User: How does a binder grip a surface where greasy side chains lie among arginines and aspartates? My target is a VapC toxin family PIN domain ribonuclease from Anaerolineae.

Target: MAILVDSSFLYSLMDKSDSNGQLARDFVGTNREPFIVPGVTLFEVTHVLRHRIGQHAVTSFLRLILELQIPLEPILISDAAQALTIMEQYPDARLDFVDCCIMALSERLNVTQICTFDRRDFMIFRPSHCDYLELLP

Starting nanobody: EVQLVESGGGLVQTGDSLRLSCAASGSDFEIIVMAWFRQAPGKQRELVARVITSGDTLYADFAKVRFTISRDTAKQTVYLQMSSLRPEDTAVYYCAVAEGNIQYWGQGTQVTVSS

The predicted pose of the binder on its target:
């Protein structure tokens, strides 16, 4: 079964000094399930990498994605509509839109595992396709 | 910085009930989600249940029937009522709060279920 990844996980893979970096790299080294990268996370990851590390980290990240041909899953209009619905179900939580897009993707793709270090929004969400999303590592 | 203090653990027999409590203090943000995790010796920490401010709950499969999570938002306290305890429930139980990229943990409370 595939695993969706978010920006926090991807960032930690690329930053040697990140406190979650070793945990992320260890998980990738032992995991046998395919990863899916939500397309919307590319904008977040490249922005953060540029600001915190530099342009070379951005190009290295993109080269890795392209060379490994890691599946990029675009957000469909139906995913955006579902993300809005999720945001409205938890108005006080002020859920992040990109997180809700990933939640919508998990339902559409029937994926139950998310690689993330920003766990709050995913812990709040009640998925419709499983009992709860498993947050890895 | 958020501080979480668990209590209520102990040694019990198979079939017993136990109620865990966790009080949160020192938060400068609204705590939306509170959770219980557990970790048995040699195993990875796993979700038991979480509750949000609306009262909505989620449970891991092993906990759905036998455990009940609840919270008192005014006291910033989360509870875990455990019933029909089994030896496989033996673990350190941890209270958790998440905000952004930070997961706050308590020190843990030991629950030991003898056969």
């Amino acid at each position: 079964m595939a695993i969706l990844v978010d920006s926090s996980f991807l960032y930690s893979l690329m930053d040697k000094s990140d406190s979650n970096g070793q945990l992320a790299r260890d998980f990738v080294g032992t995991n046998r399930e395919p990863f899916i990268v939500p397309g919307v996370t590319l904008f977040e990851v490249t922005h953060v990498l540029r600001h915190r590390i530099g342009q070379h980290a951005v190009t290295s990240f993109l080269r890795l994605i392209l060379e490994l041909q890691i599946p990029l899953e675009p957000i469909l209009i139906s995913d955006a509509a579902q993300a809005l619905t999720i945001m409205e179900q938890y108005p006080d939580a002020r859920l992040d839109f990109v997180d809700c897009c990933i939640m919508a993707l998990s339902e559409r793709l029937n994926v139950t595992q998310i690689c993330t270090f920003d766990r709050r929004d995913f812990m709040i969400f009640r998925p419709s396709h499983c009992d709860y999303l498993e947050l890895l590592p | 910085e958020v501080q979480l203090v668990e209590s209520g653990g102990g040694l019990v027999q198979t079939g017993d009930s136990l109620r865990l409590s966790c009080a949160a203090s020192g938060s400068d943000f609204e705590i939306i989600v509170m959770a219980w995790f557990r970790q048995a010796p040699g195993k990875q920490r796993e979700l038991v249940a979480r509750v949000i401010t609306s009262g909505d709950t989620l449970y891991a499969d092993f906990a759905k029937v036998r455990f009940t999570i609840s919270r008192d938002t005014a006291k910033q306290t989360v509870y875990l009522q455990m019933s029909s305890l089994r030896p496989e429930d033996t673990a350190v139980y941890y209270c958790a709060v998440a905000e952004g990229n930070i997961q706050y943990w308590g020190q843990g409370t030991q629950v030991t279920v003898s056969s």

Reply: It has to cover the nonpolar groups while leaving the charges a partner or access to water. Every structure and binding effect here comes from prediction, not laboratory testing. Numbering runs sequentially along each chain, without an antibody scheme.

User: Each step mutates the incumbent, the best binder so far. Binder L58 touches target R126 and Y132, and binder A98 touches target R120. After L58I and A98G, does it attach better?

Reply: No, it is predicted to attach far less well, with no reliable pose. Isoleucine's earlier branching may fit poorly, but neither mutation is isolated.

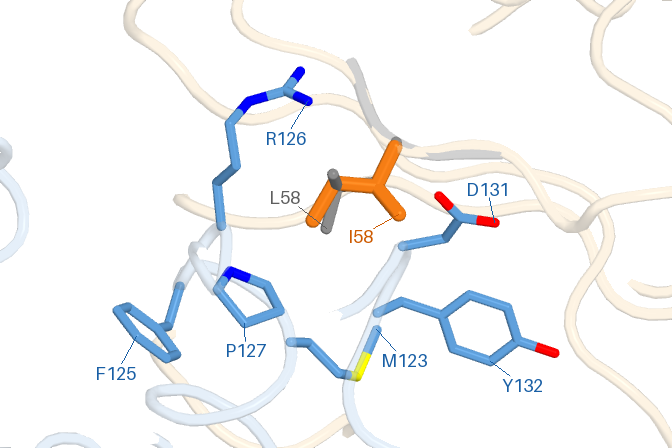
L58I overlaid on the earlier pose, with the old side chain gray, the new orange, and target residues including R126 and Y132 blue. These views use one predicted model apiece and draw its polar contacts as dashes; the text follows the consensus of the predictions, so the two can differ.

User: Binder I32 rests on target A93, R120 and I124, while binder E99 salt-bridges that arginine. Do I32K and E99N improve binding?

Reply: No, predicted binding is much worse, and the placement becomes uncertain. Adding a positive charge and removing a negative one near target R120 probably creates repulsion.

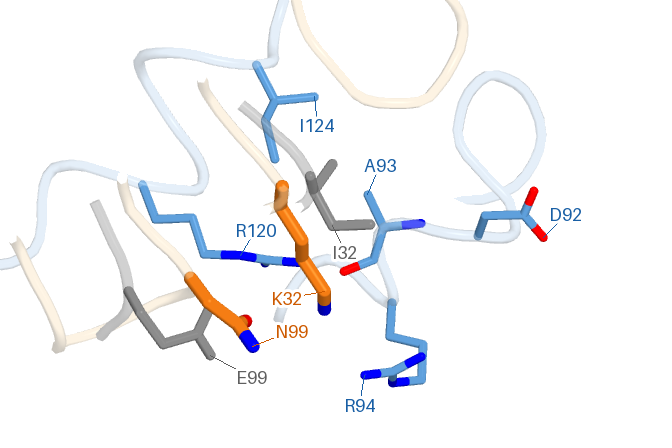
I32K and E99N on the earlier pose, with target A93, R120 and I124.

User: Binder I52 contacts target Y90 and I124, and binder Q103 contacts target R119. Classify the effect of I52V with Q103W on binding.

Reply: Sharply decreased in the prediction, with no dependable complex. Valine may leave a gap, or tryptophan may crowd the arginine.

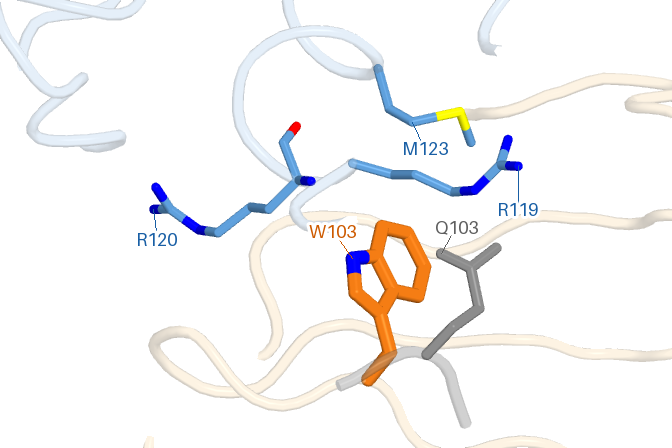
Q103W with target R119, R120 and M123.

User: I32Q and I52F replace two binder isoleucines that meet target I124. Where does this variant land relative to the incumbent?

Reply: Far below it, with no convincing modelled pose. Glutamine's polarity or phenylalanine's bulk could spoil the nonpolar fit. The starting design remains the incumbent.

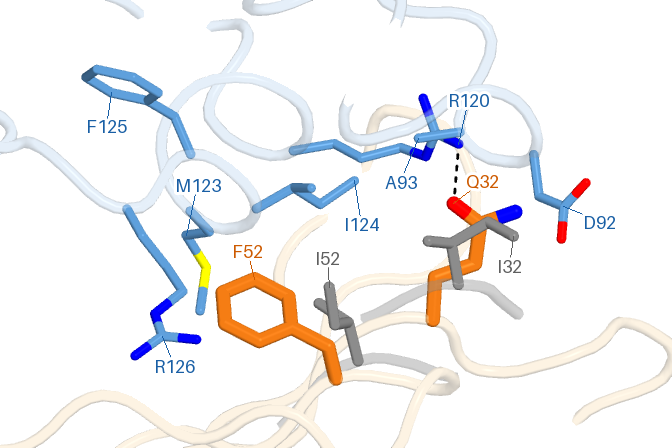
I32Q and I52F with target A93, R120 and I124.

User: Binder E99 pairs with target R120, and binder Q103 leans on target R119. Would E99D with Q103E make a stronger or weaker binder?

Reply: Stronger, by prediction, and both mutations carry forward. Binder D99 hydrogen-bonds through its backbone to target R120, while binder E103 keeps the R119 contact and hydrogen-bonds to the target backbone at R119 and R120. A carboxylate plausibly suits these backbone amides and nearby positive charges, though the credit belongs to the pair.

Elsewhere, binder F37 gains target R119 and M123, and binder Q44 gains target P137. Binder I32 and R50 lose their packing against target R120 and I124, respectively.

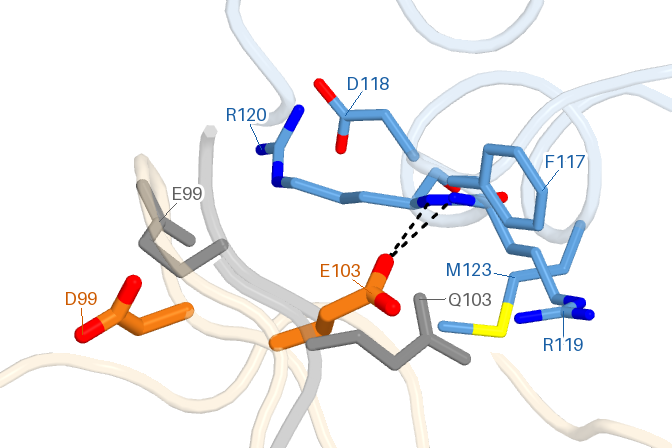
E99D and Q103E, with the old binder overlaid on the new pose, beside target D118, R119 and R120.

User: Binder A98 sits against target R120, which binder I102 only grazes. After A98G and I102R, does the nanobody attach better?

Reply: Yes, it is predicted to attach better and becomes the incumbent. Both new residues merely brush target R120, so the contacts don't explain the gain.

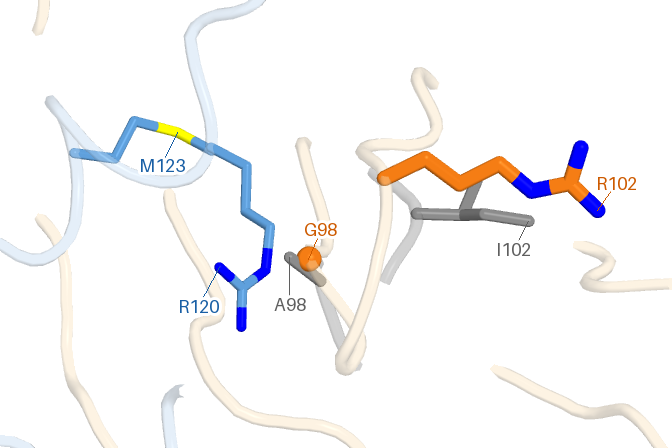
A98G and I102R with target R120 and M123.

User: Binder R50 hydrogen-bonds to the target backbone at M123 and I124, as binder E103 does at R119 and R120. Do R50G and E103I improve binding?

Reply: No, computed binding falls steeply, and no clear pose emerges. Neither replacement has a side chain able to make those hydrogen bonds, which likely matters.

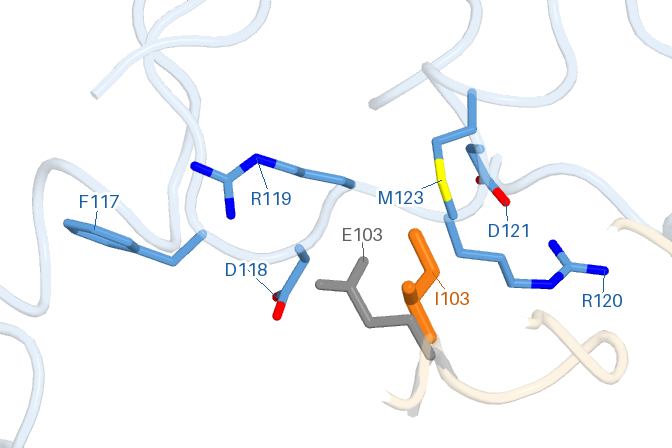
E103I on the earlier pose, with target D118, R119 and R120.

User: Binder R50 also presses on target M123 and lies near the positive target R126, while binder G98 skims target R120. Classify R50L with G98F.

Reply: Predicted binding is greatly decreased, with no trustworthy placement. Leucine removes a possible repulsion but also the backbone bonds, and phenylalanine may not fit.

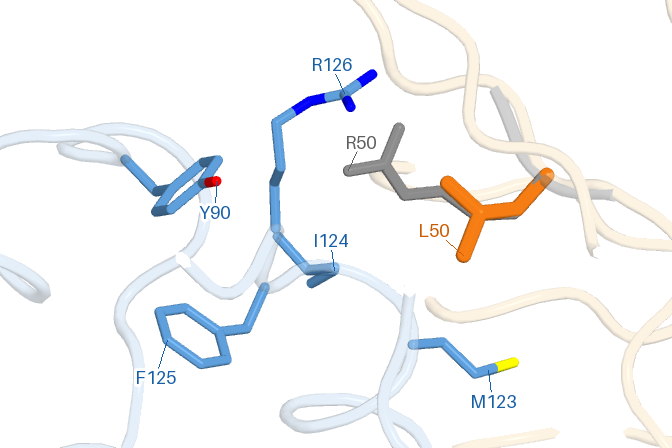
R50L on the earlier pose, with target M123, I124 and R126.

User: Binder I52 meets target Y90 and I124, and binder E103 engages target D118, R119 and R120. Where does I52L with E103R land?

Reply: Far below the incumbent, without a reliable predicted complex. Reversing the charge beside two target arginines is the likelier cause.

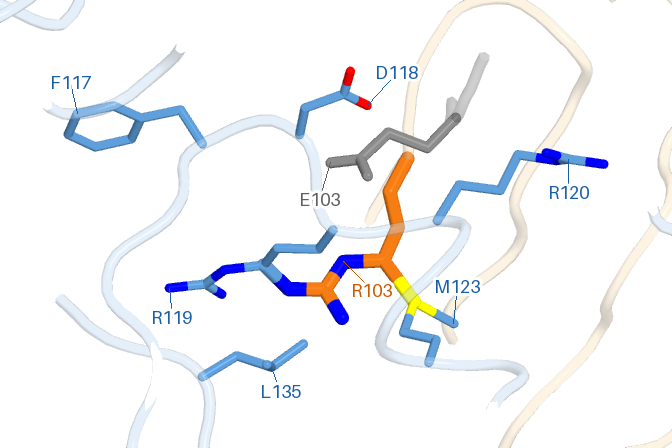
E103R with target D118, R119 and R120.

User: Now pair I52L, at that same contact, with L58R, where the binder's leucine lies against target R126 and Y132. Stronger or weaker?

Reply: Much weaker in the prediction, and the pose is unresolved. The new arginine may be repelled by target R126.

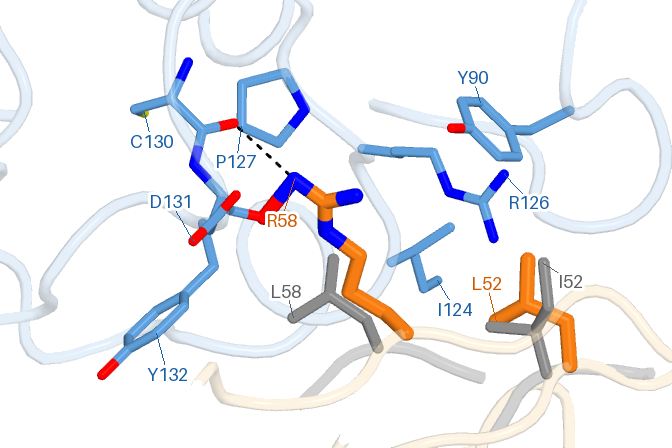
I52L and L58R with target Y90, I124, R126 and Y132.

User: L58Q replaces that same leucine, and R102Y replaces a binder residue hardly reaching target R120. What do they do to the interaction?

Reply: They loosen the modelled interaction drastically, leaving no credible pose. Every replacement of binder L58 so far accompanies a large loss, suggesting that its shape and nonpolar surface matter, although none is made alone.

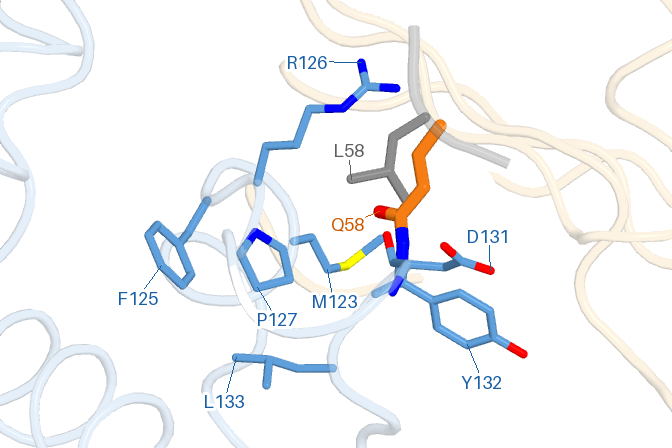
L58Q with target R126, P127 and Y132.

User: Binder V33 covers target M123 and I124, whose backbone binder R50 holds. After V33E and R50W, does the nanobody attach better?

Reply: No, it is expected to attach far less well, and its position is uncertain. Glutamate may bury a charge against greasy side chains, and tryptophan probably cannot reproduce arginine's hydrogen bonds.

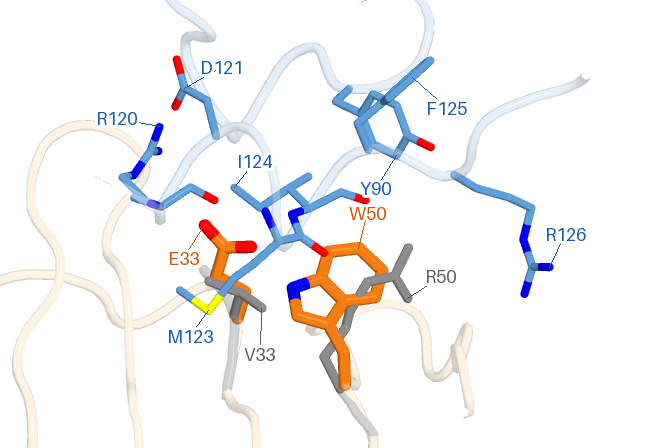
V33E and R50W on the earlier pose, with target M123, I124 and R126.

User: Binder D28 has no lasting target contact, and binder A96 just reaches target M123. Do D28E and A96V improve binding?

Reply: Yes, predicted binding goes up, and both join the incumbent. Binder V96 now nestles against target M123, binder E28 still lacks a steady partner, and binder Q44 loses a contact with target L136. Valine plausibly fills spare room beside the methionine, though its effect isn't isolated.

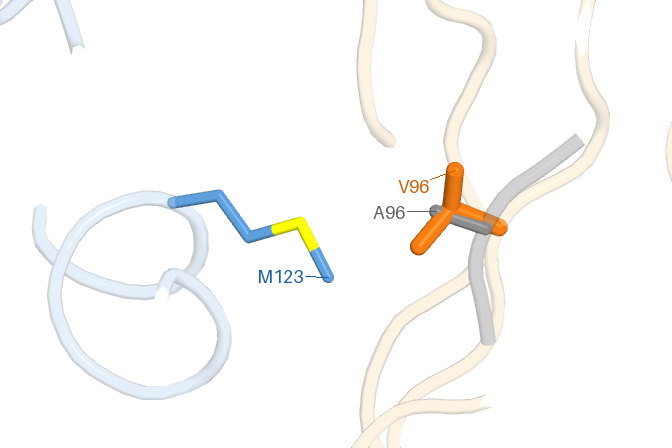
A96V with target M123.

User: Binder F29 grazes target R94, and binder I52 still meets target Y90 and I124. Classify F29S with I52L.

Reply: Essentially unchanged in predicted binding, so the incumbent stays. Binder L52 keeps both partners, S29 has no steady one, and binder I32 loses target I124. Leucine seems tolerable here, which points toward E103R and L58R in the earlier losses involving I52L.

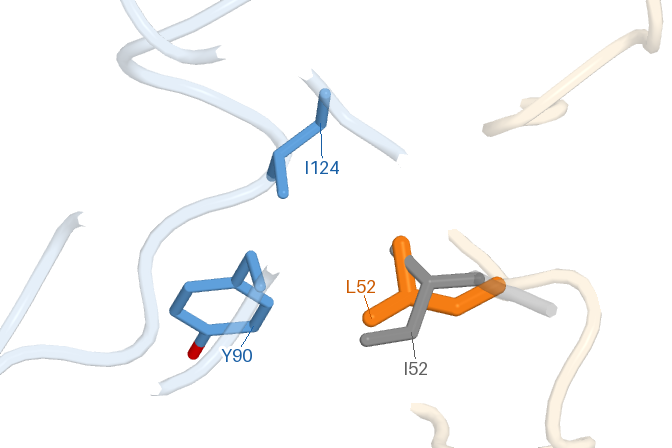
I52L with target Y90 and I124.

User: Binder R50 bonds to the target backbone at M123 and I124, and binder G98 lightly touches target R120 and M123. Where does R50L with G98T land?

Reply: Far below the incumbent, with no settled pose predicted. Lost backbone bonds would fit every R50 replacement, though threonine might also crowd the loop.

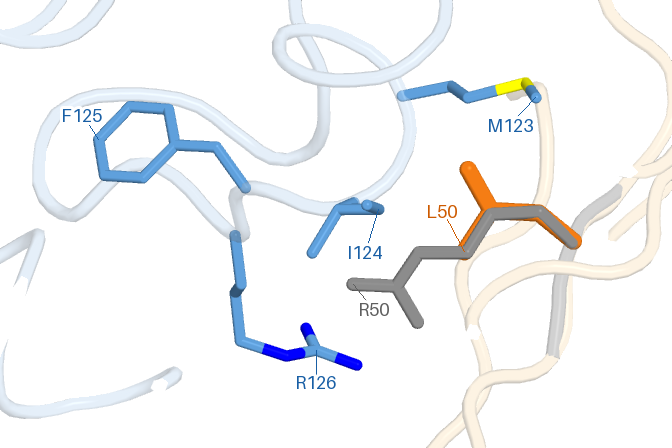
R50L on the earlier pose, with target M123, I124 and R126.

User: Which design is best overall?

Reply: The one carrying D28E, A96V, A98G, E99D, I102R and Q103E. It is predicted to bind far better than the start, with a confidently modelled interface.

Final nanobody: EVQLVESGGGLVQTGDSLRLSCAASGSEFEIIVMAWFRQAPGKQRELVARVITSGDTLYADFAKVRFTISRDTAKQTVYLQMSSLRPEDTAVYYCVVGDGNREYWGQGTQVTVSS

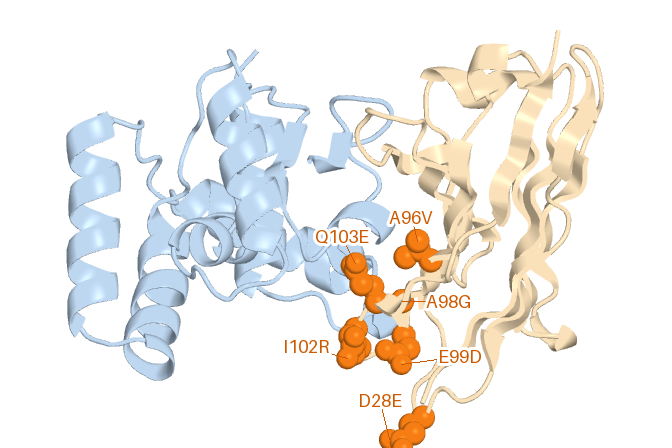
The final complex, with the target pale blue, the binder pale orange, and side chains that differ from the start as orange spheres.

User: What does this target want from a binder?

Reply: The predictions favor modestly sized aliphatic side chains around target M123 and I124: binder I32, V33, V96, and isoleucine or leucine at 52. Binder F37 and W105 lie against target R119, while binder L47, L58 and A60 cover target Y132.

Around that nonpolar packing, they favor well-placed polar groups. Binder R50 hydrogen-bonds to the target backbone at M123 and I124. Binder E103 does so at R119 and R120, and also salt-bridges target R119 in the final model. Binder D56 and K64, neither of them varied, pair with target R126 and D131, respectively.

Because the mutations come in pairs, rules for single positions remain inferences. The predictions argue against replacing binder R50 or L58, putting positive charge at binder positions 32, 58 or 103 beside the target's arginines, and forcing polar or bulky groups into the aliphatic contacts.